A glutamate projected from a helix of the target, a DUF2769 domain-containing protein from Euryarchaeota, with an aspartate one turn before it and a methionine one turn after. Against this surface sat a nanobody, which a script altered step by step, always working from the best design so far, the current lead. All structures and binding effects here were predicted by a model, and none was measured.

The target sequence: MTNIEFNMATIGKCKCPECPVQAQSSCAMDKLDKLEKTMNYPPETTVAKEKEITSHPEHVPEAYCATGTATCPDLDSKNMCQCGTCDVWKENRLGEGEPGGYFCSKGKAP

The starting nanobody: QVQLQESGGGLVQPGGSLRLSCAASGTISDIYIIGWYRQAPGKERELVASISKRGTIKYAESVEGRFTISRDNVKNTLYLQMNSLKPEDTAMYYCRDDLYDSWGQGTQVTVSS

Predicted structure:
Amino acid sequence: MTNIEFNMATIGKCKCPECPVQAQSSCAMDKLDKLEKTMNYPPETTVAKEKEITSHPEHVPEAYCATGTATCPDLDSKNMCQCGTCDVWKENRLGEGEPGGYFCSKGKAP
Amino acid sequence: QVQLQESGGGLVQPGGSLRLSCAASGTISDIYIIGWYRQAPGKERELVASISKRGTIKYAESVEGRFTISRDNVKNTLYLQMNSLKPEDTAMYYCRDDLYDSWGQGTQVTVSS
Repeated sequence: MTNIEFNMATIGKCKCPECPVQAQSSCAMDKLDKLEKTMNYPPETTVAKEKEITSHPEHVPEAYCATGTATCPDLDSKNMCQCGTCDVWKENRLGEGEPGGYFCSKGKAP
Repeated sequence: QVQLQESGGGLVQPGGSLRLSCAASGTISDIYIIGWYRQAPGKERELVASISKRGTIKYAESVEGRFTISRDNVKNTLYLQMNSLKPEDTAMYYCRDDLYDSWGQGTQVTVSS
């Protein structure tokens, strides 16, 4: 049974910000721009930044293995998924499940 | 959290160059935004350059065109190549994970004729 926690450690390891599946999605890129501004938003405390980010998974265009299918409508899953290069995927053996990748279109890891 | 350690500072003449290094104790590519900050005596800390996980780079206007940030995920090291140094670049330089509210000891850069 896989229990991927939606937290800053999982978000940090995720490859979706670099992933071809969402590279041409204006929806996903806009969410990434806003997310990066939240992380640069001084003088917020670490706890406040983490809470803001993890409380709004719909604003975070990554870590879909923990949260489920992307809310952005313009991803292109014909492109190569990068989850197989992710430490979360490897450490939790997510490739052995169904879905074993493309969590952004297929739902969270089982 | 990843531990960061700065090095490479020193005394240099105007127009000279230095390369700062920031060694990470863990996986530097897990850091969502990592950057260089500096603080001159009597002044506030300011962003010099940053790079995000997906590769978005930002520079302060005062250093753009002269400084180059880069990240080596194999060596787990962040670099700041500083060219055409000016006396106004004299400061303590810090490497920082923007998510965390902590600062290392920094590395001193002094530009003086």

Numbering runs sequentially along each chain, with no antibody scheme, and every mutation belongs to the nanobody.

## Step 1: position 99

Leu99Asn, in CDR3, was predicted to weaken binding. Leucine had rested against the target's Met8 and Lys49, with a backbone hydrogen bond to Thr46. Asparagine gave no reliable pose, perhaps because a small amide suited those greasy side-chain stretches poorly. The starting design stayed.

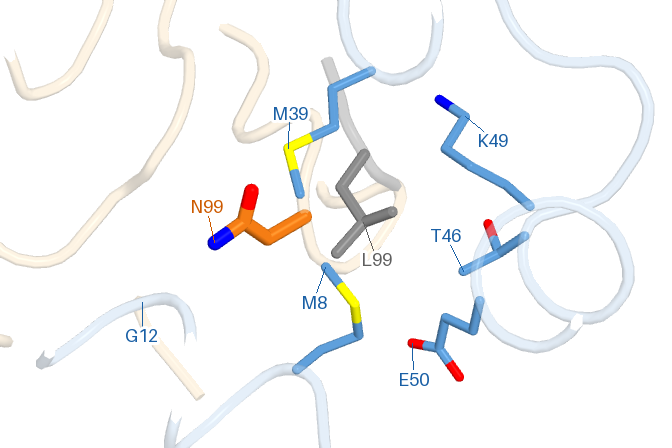
Leu99Asn near the target's Met8, Thr46 and Lys49, with the old side chain gray, the new one orange and target residues blue. Throughout, dashed lines are the polar contacts of just the one model drawn; the description keeps to bonds found in a majority of the models.

## Step 2: positions 56 and 58

Thr56Lys and Lys58Tyr, both in CDR2, came out far ahead in the prediction and made the new lead. The old residues had only grazed the target. Now Lys56 formed a salt bridge with its Asp33, while Tyr58 hydrogen-bonded to its Glu36 and lay against Lys37. The pair probably helped by reaching this acidic helix, though their shares could not be separated.

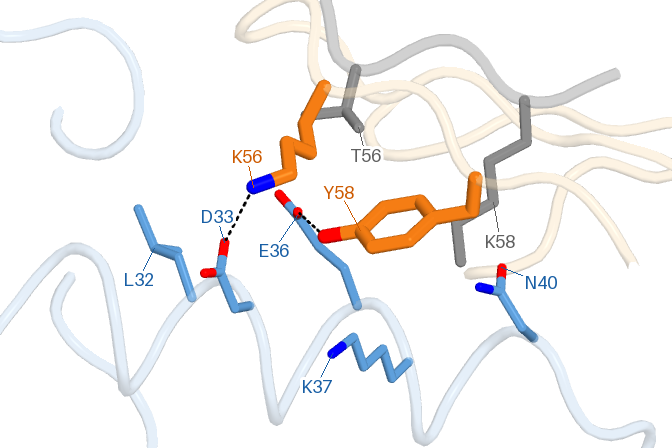
Thr56Lys and Lys58Tyr beside the target's Asp33, Glu36 and Lys37.

## Step 3: positions 58 and 101

Tyr58His with Asp101Ser, in CDR3, was predicted to impair binding. Histidine failed to keep tyrosine's hold on the target's Glu36 and Lys37. Serine still hydrogen-bonded to the target's Thr46, but traded a salt bridge with Lys49 for a neutral hydrogen bond. Either loss could have mattered, and both mutations were dropped.

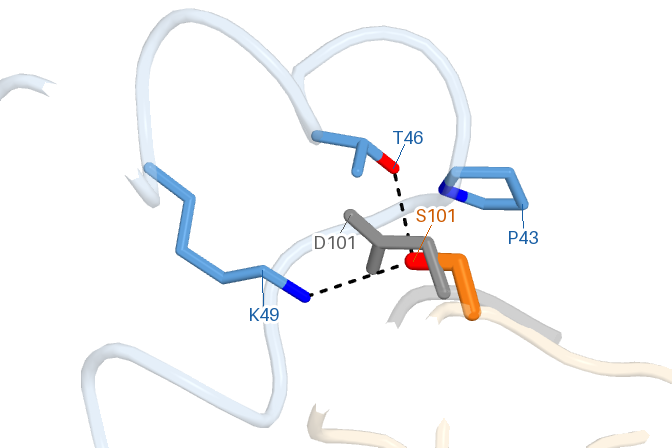
Asp101Ser near the target's Thr46 and Lys49.

## Step 4: positions 58 and 98

Tyr58Ser and Asp98Tyr together fell far behind the current lead in the prediction. In CDR3, Tyr98 kept contact with the target's Met39 and reached Asn40, but lacked aspartate's backbone bond to Lys49. Ser58 lost touch with the target, presumably being too short. Neither was kept.

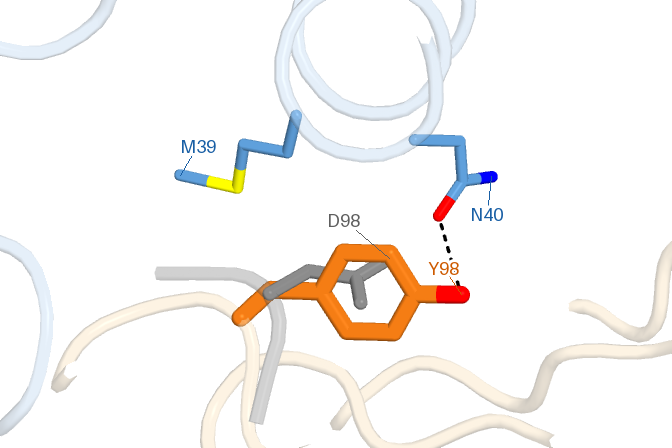
Asp98Tyr beside the target's Met39 and Asn40.

## Step 5: position 33

Ile33Gln, in CDR1, was predicted to improve binding and was carried forward. Isoleucine had simply leaned on the target's Glu36 and Met39. Glutamine hydrogen-bonded to the Glu36 backbone and to Asn40, suggesting that its amide satisfied polar groups a hydrocarbon could not.

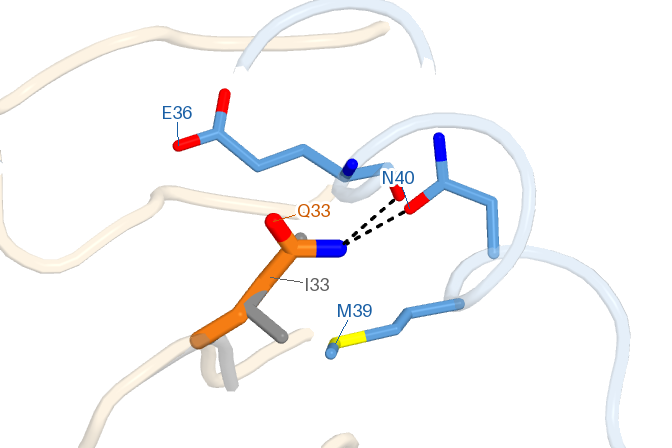
Ile33Gln among the target's Glu36, Met39 and Asn40.

## Step 6: positions 28 and 98

Ile28Ala with Asp98Trp came out ahead in the prediction and became the current lead. Position 28, in CDR1, made no lasting contact either way. Tryptophan retained aspartate's backbone bond to the target's Lys49 and spread across Met8, Met39, Lys49 and Ile53. Covering that hydrophobic patch was the likelier source of the gain, though the mutations came together.

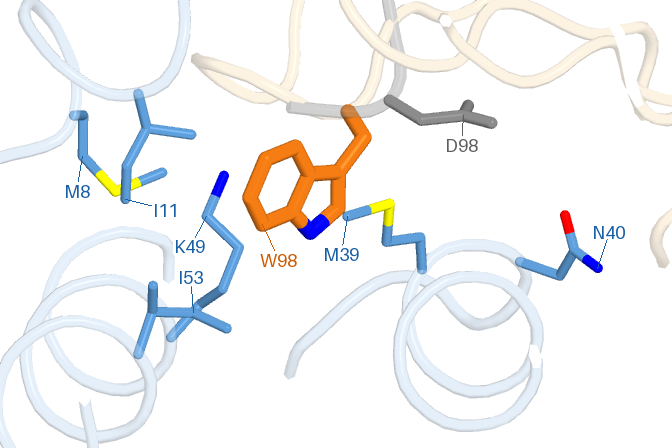
Asp98Trp among the target's Met8, Met39, Lys49 and Ile53.

## Step 7: positions 54 and 101

Arg54Glu and Asp101Asn were predicted to weaken binding greatly, and were discarded. Arg54, in CDR2, had formed salt bridges with the target's Asp33 and Glu36, and Asp101 with its Lys49. No dependable pose remained, plausibly because one charge was reversed beside acids and the other erased.

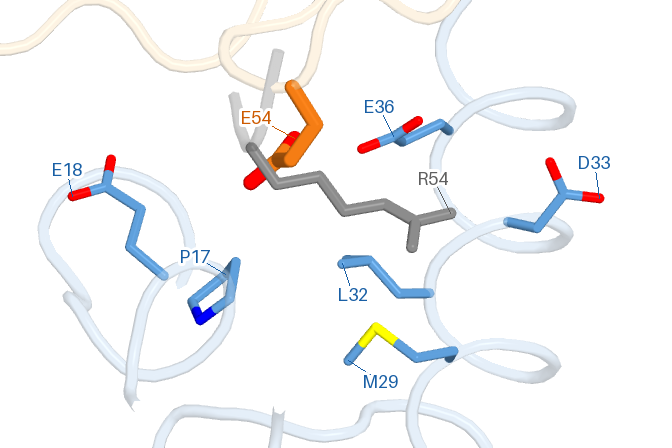
Arg54Glu near the target's Leu32, Asp33 and Glu36.

## Step 8: position 98

Trp98Ile came out behind in the prediction, so tryptophan stayed. Isoleucine preserved the target's Met39 contact and Lys49 backbone bond but no longer reached Met8 or Ile53. Being hydrophobic was apparently not enough without the ring's breadth.

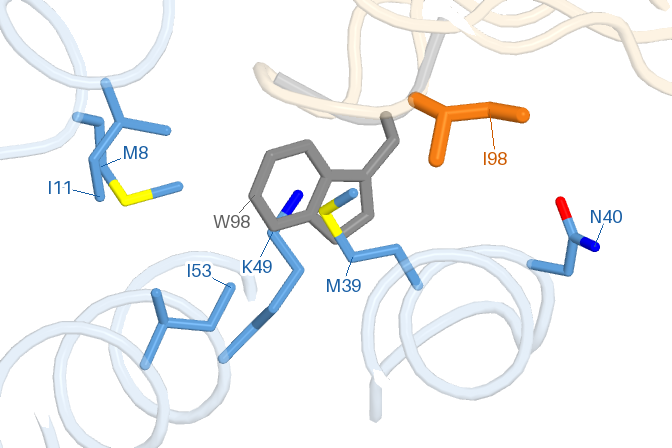
Trp98Ile near the target's Met8, Met39 and Ile53.

## Step 9: positions 54 and 99

Arg54Ile with Leu99Trp was predicted to impair binding severely, leaving the lead unchanged. The model could not place this variant with confidence. Isoleucine had no charge to offer the target's acids, and tryptophan may have crowded the spot where leucine met its Met8 and Gly12.

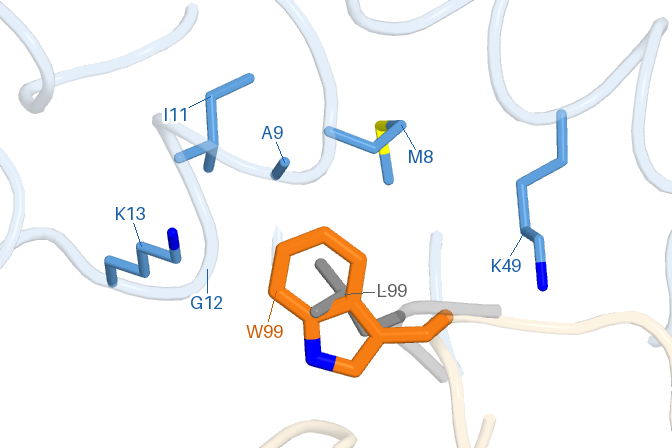
Leu99Trp beside the target's Met8 and Gly12.

## Step 10: positions 33 and 98

The prediction put Gln33Val with Trp98Phe far behind, and neither survived. Valine touched the target's Met39 but lost glutamine's hydrogen bonds. Phenylalanine met the target's Met39 and Asn40 while giving up Met8 and Ile53. Polar anchoring and hydrophobic cover thus seemed to erode together.

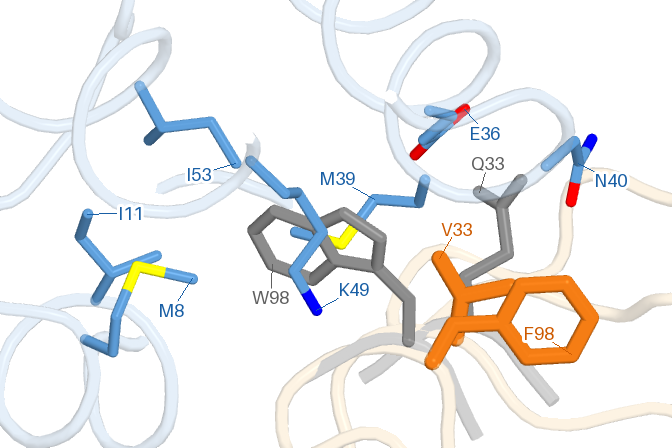
Gln33Val and Trp98Phe around the target's Glu36, Met39, Asn40 and Ile53.

## Step 11: positions 52 and 100

Ser52Lys in CDR2 and Tyr100Trp in CDR3 were predicted to weaken binding sharply and were set aside. Serine had hydrogen-bonded to the target's Glu36; lysine bonded instead to that residue's backbone and to Asn40. Tryptophan lost tyrosine's contact with the target's Met8. The pose shifted, perhaps to accommodate the added bulk.

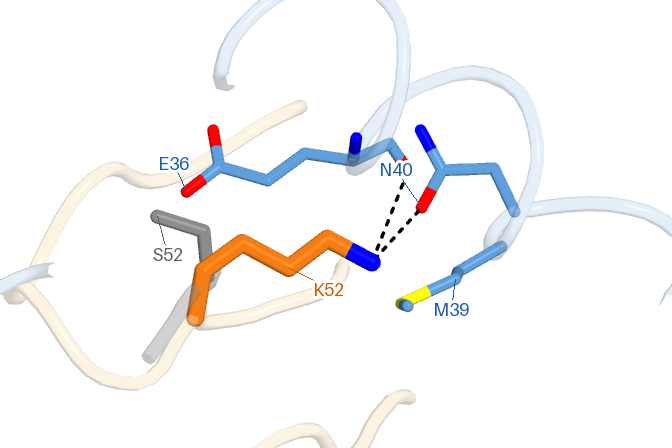
Ser52Lys near the target's Glu36 and Asn40.

## Step 12: positions 29 and 58

Ser29Asn, in CDR1, with Tyr58Met came out about level in the prediction, and the lead stood. Asparagine kept serine's contact with the target's Lys13 and added a hydrogen bond to Asp87. Methionine merely brushed the target's Glu36 and Asn40. Either a gain offset a loss, or tyrosine's contacts were dispensable.

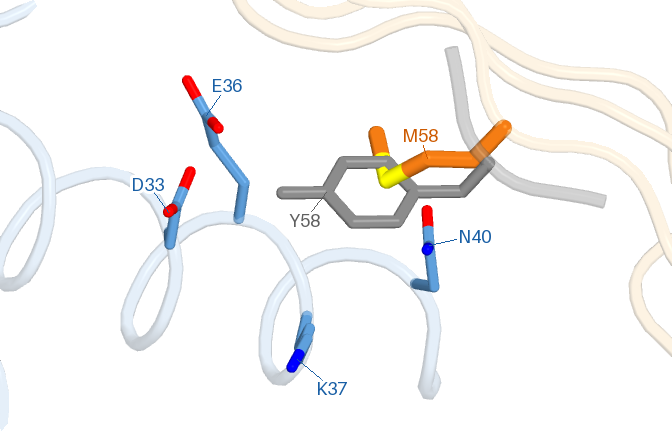
Tyr58Met near the target's Glu36, Lys37 and Asn40.

## Step 13: positions 29 and 32

Ser29Gln and Tyr32His, both in CDR1, were predicted to impair binding and were not adopted. Glutamine let go of the target's Lys13. Tyrosine had nestled against the target's Ile11 and Met39 and hydrogen-bonded to Glu62; histidine, possibly for lack of reach, sustained none of this.

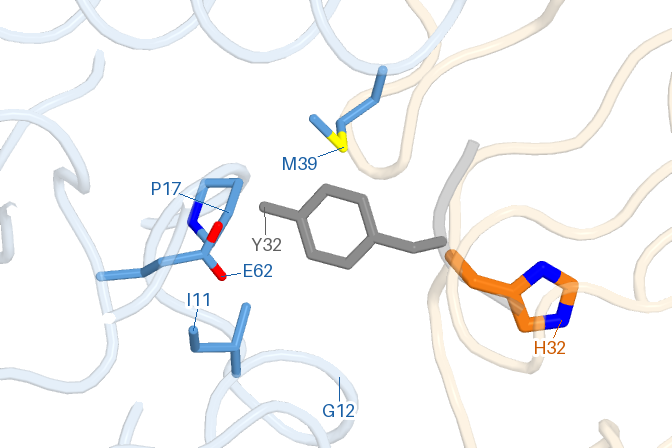
Tyr32His near the target's Ile11, Met39 and Glu62.

## Step 14: positions 33 and 100

Gln33Arg with Tyr100Leu finished far behind in the prediction, and the lead held. Arginine abandoned glutamine's bonds and only skimmed the target's Ile11 and Gly12, while leucine lost the target's Met8. A nearby acid evidently did not guarantee a salt bridge, and arginine may have been too long here.

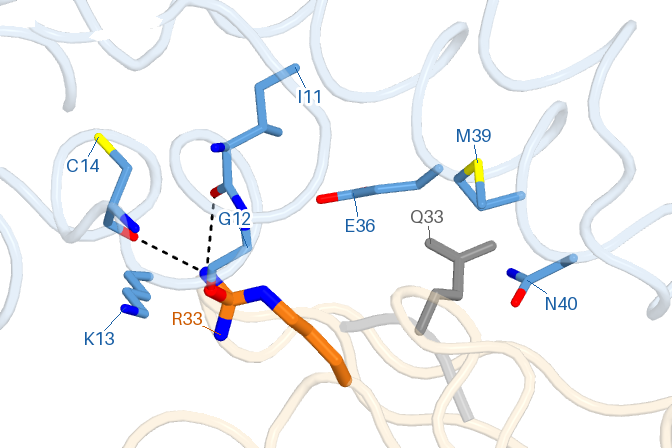
Gln33Arg near the target's Ile11, Gly12 and Glu36.

## Step 15: position 54

Arg54Ser alone was predicted to weaken binding drastically, so arginine stayed. Without its salt bridges to the target's Asp33 and Glu36 and its contact with Leu32, no credible pose emerged. Losing this long, positive side chain could therefore have sufficed to explain steps 7 and 9.

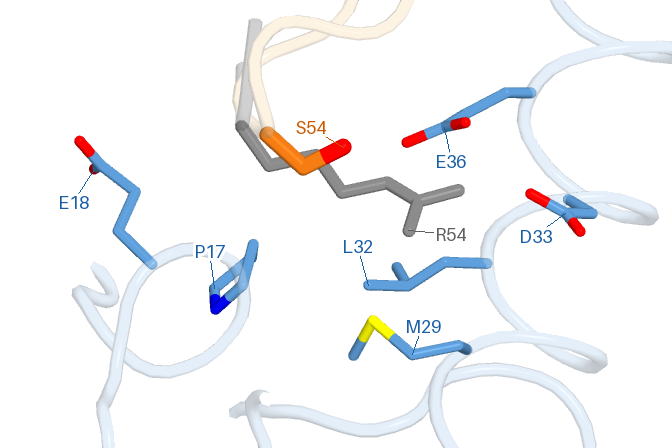
Arg54Ser laid onto the earlier design's pose, near the target's Leu32, Asp33 and Glu36.

## Step 16: positions 50 and 100

Ser50Leu, in CDR2, with Tyr100Ser came out far behind in the prediction and was rejected. Leucine still touched the target's Asn40 but could not supply serine's hydrogen bond, and Ser100 lost the target's Met8. The pose moved, making the cause hard to assign.

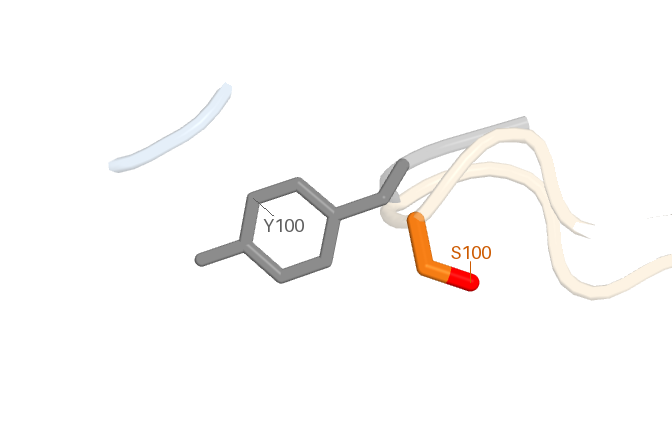
Tyr100Ser, with the old binder laid onto the new pose and no target residue close enough to draw.

## The design and the target

The best design was the one from step 6, carrying Ile28Ala, Ile33Gln, Thr56Lys, Lys58Tyr and Asp98Trp. It came out far ahead of the start in the prediction, with a confidently modelled interface.

Its sequence: QVQLQESGGGLVQPGGSLRLSCAASGTASDIYQIGWYRQAPGKERELVASISKRGKIYYAESVEGRFTISRDNVKNTLYLQMNSLKPEDTAMYYCRDWLYDSWGQGTQVTVSS

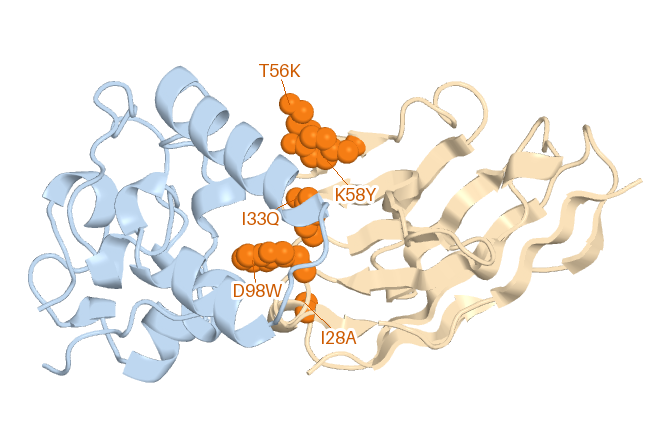
The final complex, with the target pale blue, the nanobody pale orange and side chains that differ from the start as orange spheres.

The predictions favored positive charge facing the target's Asp33 and Glu36, above all the nanobody's Arg54, with Lys56 alongside. They favored an amide at 33 for the target's Glu36 backbone and Asn40, a broad tryptophan at 98 over its Met8, Met39 and Ile53, and leucine at 99. Evidence from paired mutations, less certain, supported small hydroxyl side chains at 50 and 52, tyrosines at 32, 58 and 100, and aspartate at 101 opposite the target's Lys49.

They argued against removing the charge at 54, shrinking the ring at 98 or placing a small polar residue at 99, and more tentatively against crowding 33, 50 or 52 with larger side chains.